The starting design is a 93-residue helical minibinder, and its target is an ImmA/IrrE family metallo-endopeptidase from Alicyclobacillus.

Target sequence: MEIEKLITAYYRAYNVRYPHEIQLDLFAERLGITVVRMPRPALCGSKRIVIDCRQPPEKQREQLAHELGHRILHSGRQPDMDPLFRGLQEEQTRLFAMYALVPTFMLAPLVSDTPQYYEHQCAYLASIFCVTYKFMRQRLNLFESTNLVRCQ

Starting binder: MSESEFKREVSKLLDKMLEENVSPQEKLRELLKYINGEPLSDEEREIKKIMKKIYELVKAYYEAKGKDFTDEDEEEFDDKLNDLYIDLAEALD

Structure prediction before any mutation:
Amino acid sequence: MEIEKLITAYYRAYNVRYPHEIQLDLFAERLGITVVRMPRPALCGSKRIVIDCRQPPEKQREQLAHELGHRILHSGRQPDMDPLFRGLQEEQTRLFAMYALVPTFMLAPLVSDTPQYYEHQCAYLASIFCVTYKFMRQRLNLFESTNLVRCQ
Amino acid sequence: MSESEFKREVSKLLDKMLEENVSPQEKLRELLKYINGEPLSDEEREIKKIMKKIYELVKAYYEAKGKDFTDEDEEEFDDKLNDLYIDLAEALD
């Protein structure tokens, strides 16, 4: 199943319609995963995810999405994996995080209302979705490349 | 070493072990610095017990690597190790 379709189906099932309704802690809880916030680097165990509470809220959200992506996609072991295979699994995890925090069905209308050449678009959208500027830039690049395939 | 100093040093070690490029041999060497010796308290005893579990797991994995070790075996090892890392983090809290 495509990562985007999985996430969209989940959000529709739980009536998540707007950026401020995205609650990844609740998503984790529904998977039987406890989210614990501690002043140390993030960790993903079998039933617990540690999120670094020293980070800004945007970073914490991105880290949680990243760790959930690893857990859900059953990513392989990083230390001993073939570097090429590890790179592929990290890309899938990155895609998960981008779609989970900035779903296409929420993003597309907002991009249409704020043309991509608009000077502050990325910062504005990053604020709306509560993600970092860098994360939103990457997400917009993905959005533009998928639109090029469809109709432009 | 005082109890607060011990906990601070073990916390630094935990963060170091979480870095991508730390070898099993380096983890084993660093863990050995702290798992021996008389604990000053029940809290230190618990922390050392968890650290010893980490040591034994990493040692067993390193000794088993290169045998018929499947992708499922690697995943099981990672889950067990990360669960112990979280146990250690909670004990240090």
């Amino acid at each position: 199943m495509e990562i985007e379709k999985l996430i969209t189906a989940y959000y529709r099932a739980y009536n998540v319609r707007y950026p401020h309704e995205i609650q990844l802690d609740l998503f984790a809880e529904r998977l039987g995963i406890t989210v614990v916030r501690m002043p140390r680097p993030a960790l993903c165990g079998s039933k617990r995810i540690v999120i670094d509470c020293r980070q800004p809220p945007e970073k914490q959200r991105e880290q949680l999405a990243h760790e959930l992506g690893h857990r859900i996609l059953h990513s392989g072991r990083q230390p001993d994996m073939d570097p090429l295979f590890r790179g592929l699994q990290e890309e899938q995890t990155r895609l998960f995080a981008m779609y989970a925090l900035v779903p296409t069905f929420m993003l597309a209308p907002l991009v249409s209302d704020t043309p991509q050449y608009y000077e502050h678009q990325c910062a504005y959208l990053a604020s709306i979705f509560c993600v970092t500027y860098k994360f939103m830039r990457q997400r917009l690049n993905l959005f533009e490349s998928t639109n090029l395939v469809r109709c432009q | 070493m005082s109890e607060s100093e011990f906990k601070r040093e073990v916390s630094k070690l935990l963060d170091k072990m979480l870095e991508e490029n730390v070898s099993p041999q380096e983890k084993l060497r660093e863990l050995l610095k702290y798992i021996n010796g008389e604990p000053l308290s029940d809290e230190e005893r618990e922390i050392k017990k968890i650290m010893k579990k980490i040591y034994e797991l990493v040692k067993a994995y390193y000794e088993a690597k290169g045998k018929d070790f499947t992708d499922e075996d690697e995943e099981e090892f990672d889950d067990k190790l990360n669960d112990l890392y979280i146990d250690l983090a909670e004990a240090l809290d």

The binder rests mainly on its first and fourth helices. Helix 1 meets target Arg40 and Leu43. Helix 4 lays Ile86 against target Leu43, Arg48 and Val50, while its acidic side chains reach target Ser46, Arg48 and Arg71.

All structures and binding effects here are computed, and none was measured. Each round edits the best binder so far, called the reference, and is compared with it.

## Round 1: E76D/D87L

In helix 4, Glu76 has no steady target contact, while Asp87 forms a salt bridge with target Arg48. The pair is predicted to weaken binding and is dropped. Neither new residue holds a contact, and binder Asp79 loses its salt bridge to target Arg71. Leucine cannot pair with arginine's charge, a plausible cause, though the edits are not separated.

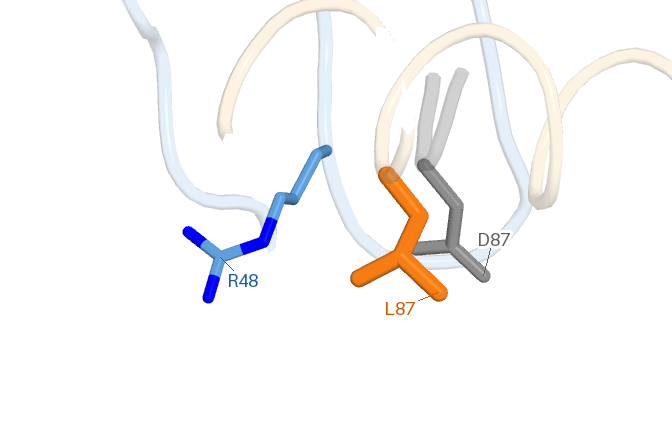
D87L beside target Arg48, with the old side chain gray, the new one orange and the target blue. Each close-up shows one of several predicted models, with close polar atoms joined by dashes; the text follows the consensus of the predictions, so the two can differ.

## Round 2: E75P/E90Y

At opposite ends of helix 4, Glu75 touches target Arg77, and Glu90 lies against target Met38 and pairs with Arg48. The modelled interaction gets stronger, and this becomes the reference. Pro75 meets target Arg77, Gln78 and Pro79, while Tyr90 gives up the salt bridge and covers target Val36 and Met38. Proline suits a helix start and an aromatic ring suits a nonpolar patch, so either may contribute.

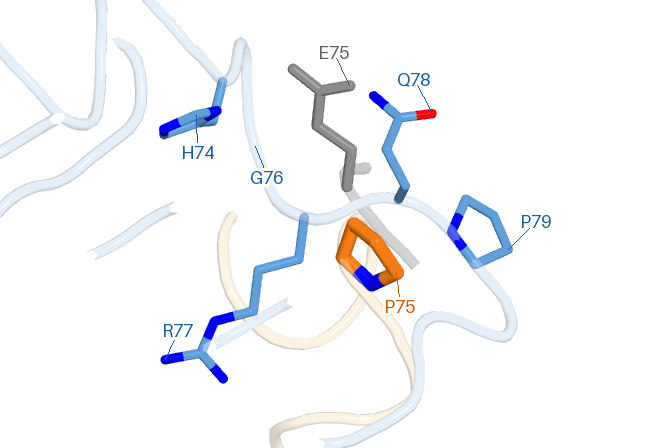
E75P with target His74, Gly76, Arg77, Gln78 and Pro79.

## Round 3: Y90H

This edit replaces the tyrosine covering target Val36 and Met38. It is predicted to be harmful, and Tyr90 stays. Histidine only grazes those residues and target Arg48, probably because its smaller, more polar ring fills the patch poorly.

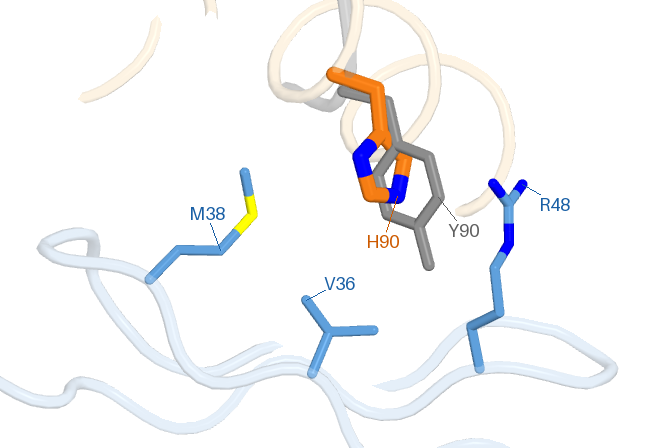
Y90H with target Val36, Met38 and Arg48.

## Round 4: N82M/D87E

In helix 4, Asn82 touches target Leu43 and hydrogen-bonds to the backbone of Cys44, while Asp87 pairs with target Arg48. A large predicted loss follows, and neither edit is kept. Met82 rests against Cys44 without the hydrogen bond, Glu87 scarcely contacts Arg48, and the bridge from binder Asp79 to target Arg71 disappears. Side-chain length may matter here as well as charge.

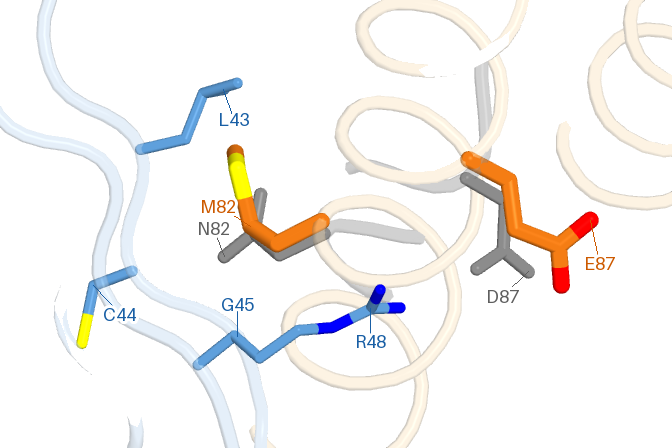
N82M/D87E with target Leu43, Cys44, Gly45 and Arg48.

## Round 5: L28M

Leu28, in helix 2, makes no lasting contact with the target. Predicted binding is about the same, so the reference stands. Methionine also stays clear, as expected for a conservative swap away from the interface.

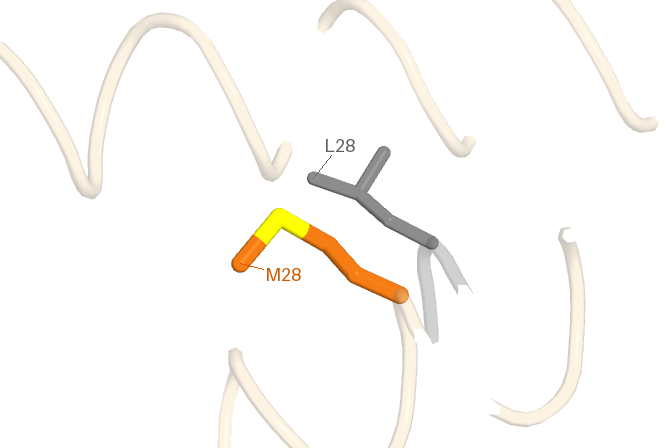
L28M, with no target residue near enough to draw.

## Round 6: L18I/I86W

Leu18 in helix 1 touches target Pro41 and Leu43, and Ile86 sits against target Leu43, Arg48 and Val50. The modelled interaction gets much weaker, and both edits are discarded. Ile18 keeps only Leu43, Trp86 trades Leu43 for target Val36, and binder Asp79 again releases target Arg71. The bulky tryptophan may displace helix 4, although it is not tested alone.

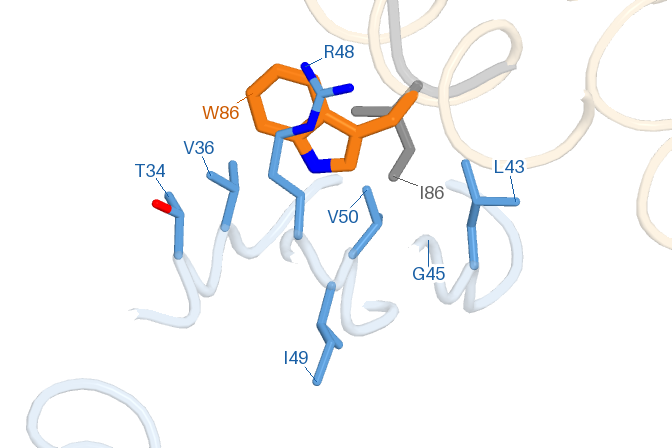
I86W among target residues including Val36, Leu43, Arg48 and Val50.

## Round 7: E72Q

Glu72, in the loop before helix 4, brushes target Arg77 and Arg86. The edit is predicted to be harmless but brings no gain, and is not adopted. Glutamine still grazes Arg77, suggesting that this peripheral charge contributes little.

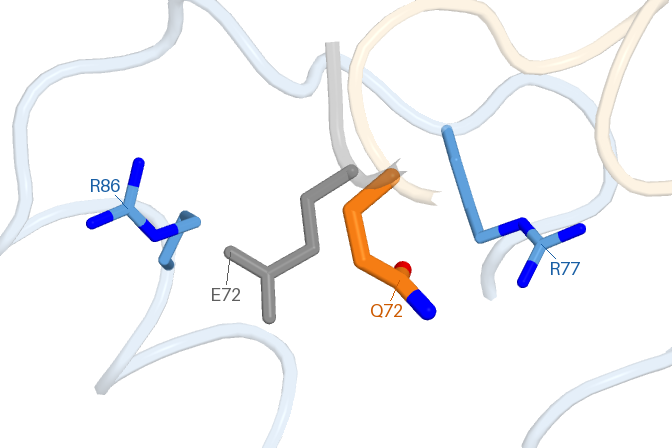
E72Q with target Arg77 and Arg86.

## Round 8: E72D/A89G

Glu72's contacts are marginal, while Ala89 in helix 4 nestles against target Met38 and Arg40. The result is a predicted loss, leaving the reference unchanged. Asp72 just reaches target Pro79, and Gly89 retains only faint contacts. Glycine is the likelier cause, since it removes a packing methyl group and tends to loosen helices.

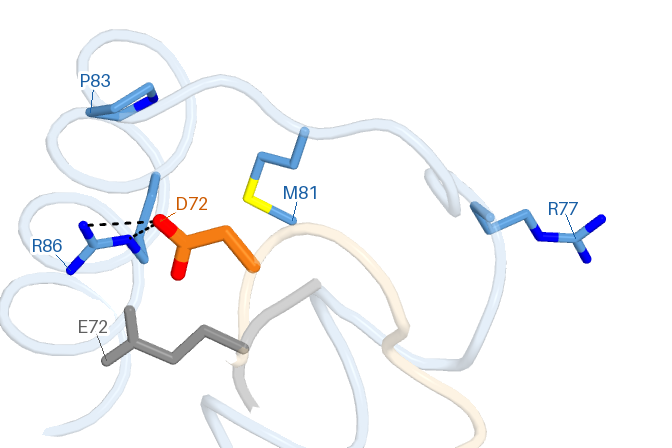
E72D with target Arg77, Met81, Pro83 and Arg86.

## Round 9: D83N

Asp83 in helix 4 hydrogen-bonds to the side chain and backbone of target Ser46, and has a backbone hydrogen bond with target Arg48. This edit is predicted to weaken binding, so aspartate remains. Asparagine keeps the backbone bonds but loses the serine side chain, and binder Asp79 parts from target Arg71. A charged acceptor appears to anchor this loop better than a neutral amide.

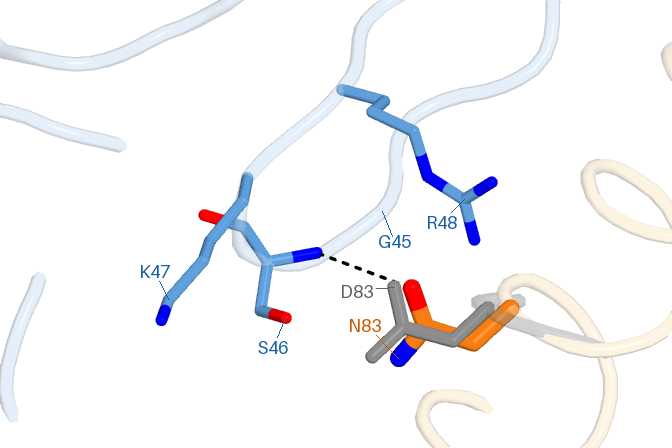
D83N with target Gly45, Ser46, Lys47 and Arg48.

## Round 10: N82D

Asn82 contacts target Leu43 and the Cys44 backbone. The edit is predicted to be harmful and is set aside. Asp82 instead pairs with target Arg77, while the bridge from binder Asp79 to target Arg71 is lost. The added charge may draw the helix toward a less useful partner.

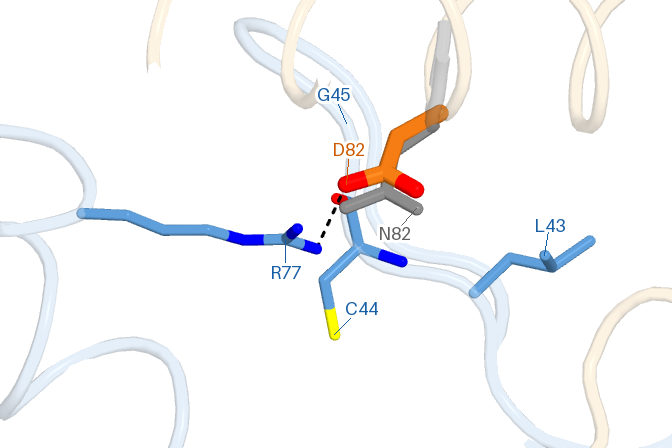
N82D with target Leu43, Cys44, Gly45 and Arg77.

## Round 11: P75Y/A89G

Pro75 lies along target Arg77, Gln78 and Pro79, and Ala89 against target Met38 and Arg40. The modelled interaction gets weaker, and neither edit carries forward. Tyr75 finds no steady partner, Gly89 hardly touches its neighbors, and binder Tyr90 leaves target Met38. Poorer packing at either end of helix 4 could be responsible.

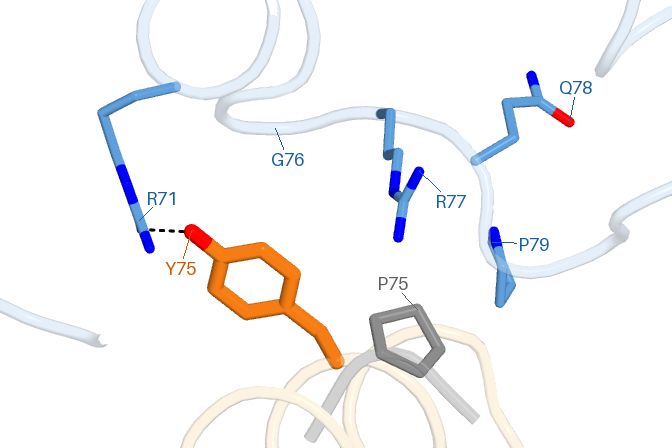
P75Y with target Arg71, Gly76, Arg77, Gln78 and Pro79.

## Round 12: D15E/I86V

Asp15 in helix 1 pairs with target Arg40 and touches Pro41, while Ile86 contacts target Leu43, Arg48 and Val50. Predicted binding is essentially unchanged, and the reference is retained. Glu15 keeps Pro41 but switches its salt bridge to target Arg54, and Val86 loses Val50. Binder Asn82 also loses its bond to target Cys44. These conservative swaps seem tolerable, though their effects could offset each other.

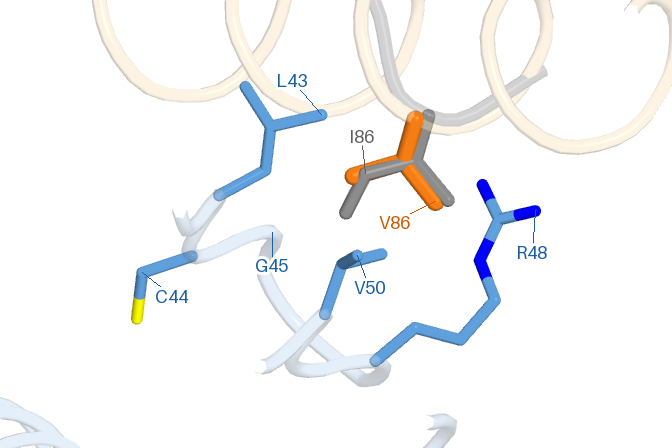
I86V with target Leu43, Cys44, Gly45, Arg48 and Val50.

## Round 13: D71E/D73S

In the loop before helix 4, Asp71 has no stable partner and Asp73 skims target Pro79 and Arg86. The pair is predicted to be neutral and is not kept. Glu71 remains free and Ser73 only grazes Pro79, again suggesting that this binder loop matters little.

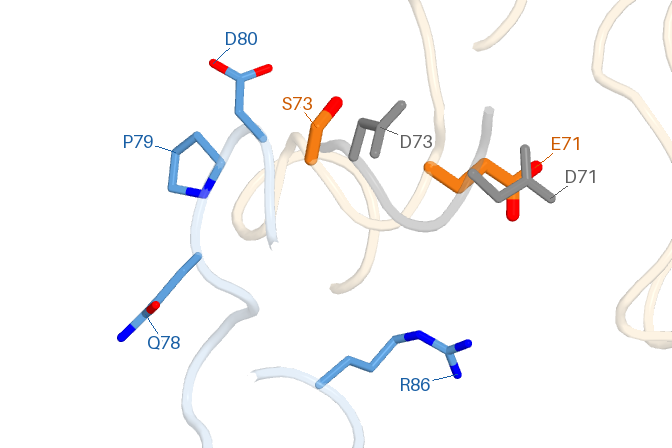
D71E/D73S with target Gln78, Pro79, Asp80 and Arg86.

## Round 14: L14A/A89G

Leu14 in helix 1 leans on target Arg40, which Ala89 also touches along with Met38. Together the edits give a predicted loss and are dropped. Ala14 makes no steady contact, Gly89 only slight ones, and binder Ile86 leaves target Leu43. Glycine at 89 recurs in weakened designs, which implicates it without isolating it.

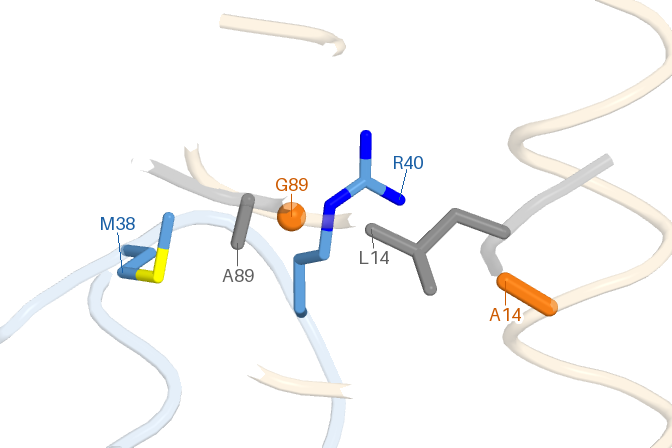
L14A/A89G with target Met38 and Arg40.

## Round 15: F77Y/D93A

Neither Phe77 in helix 4 nor the terminal Asp93 contacts the target steadily. The pair is predicted to strengthen binding and becomes the reference. Tyr77 and Ala93 make no steady contacts either, so the contacts do not explain the gain.

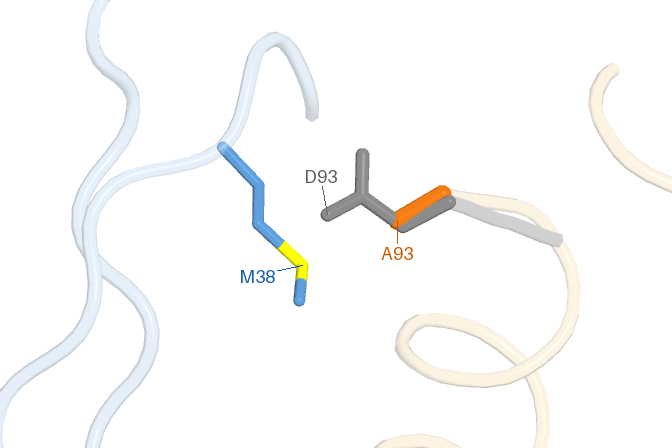
D93A with target Met38.

## Round 16: L18A

Leu18 in helix 1 rests against target Leu43. The edit is predicted to be helpful and is carried forward. Alanine only brushes Leu43, while binder Leu14 leaves target Arg40 and binder Asn82 loses its bond to target Cys44. A smaller side chain might let the helices settle differently, but these lost contacts offer no direct explanation.

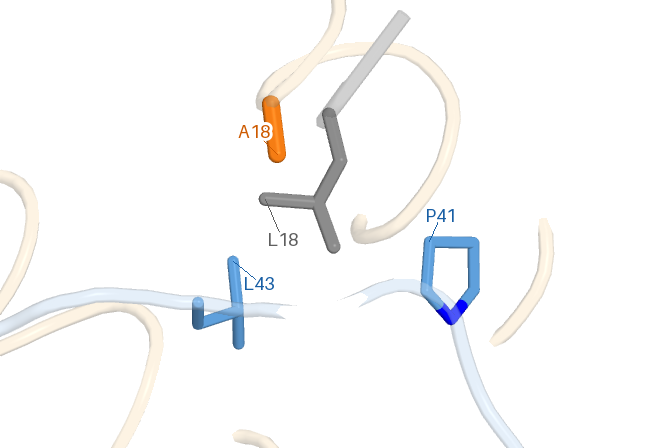
L18A with target Pro41 and Leu43.

## The final design

The best design carries L18A/E75P/F77Y/E90Y/D93A. It is predicted to bind much more strongly than the starting design, and its interface is modelled with confidence.

Final binder: MSESEFKREVSKLLDKMAEENVSPQEKLRELLKYINGEPLSDEEREIKKIMKKIYELVKAYYEAKGKDFTDEDEPEYDDKLNDLYIDLAYALA

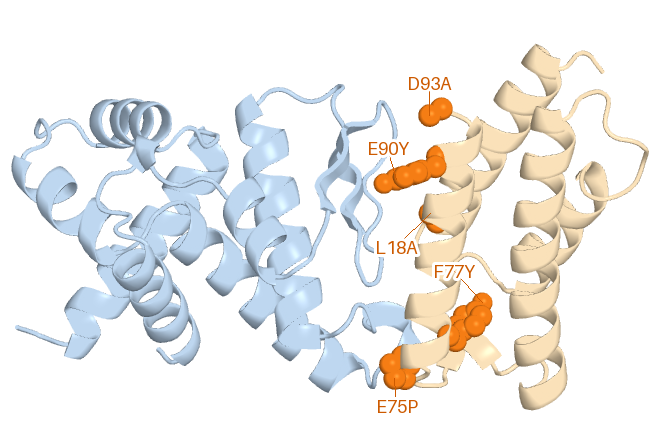
The final complex, with the target pale blue, the binder pale orange and side chains that differ from the start as orange spheres.

## What the target wants

The predictions favor a helix 4 that combines short acidic side chains with well-fitted nonpolar ones. Binder Asp79 pairs with target Arg71, Asp83 holds target Ser46, and Asp87 pairs with target Arg48. Every round that breaks the Arg71 bridge is a predicted loss.

For packing, they favor binder Tyr85 against target Leu43, a medium-sized branched residue at 86 against target Leu43, Arg48 and Val50, alanine at 89 against target Met38 and Arg40, and tyrosine at 90 over target Met38. In helix 1, Ser11 and Asp15 engage target Arg40, and position 18 does better with alanine than leucine. Pro75, Tyr77 and Ala93 arrive in helpful pairs but are not among the final model's main contacts.

The predictions argue against Asp82, Asn83 and His90 in the binder, each tested alone. Less certainly, because the evidence comes from paired edits, they also disfavor replacing Asp87 or introducing Tyr75, Met82, Trp86 or Gly89.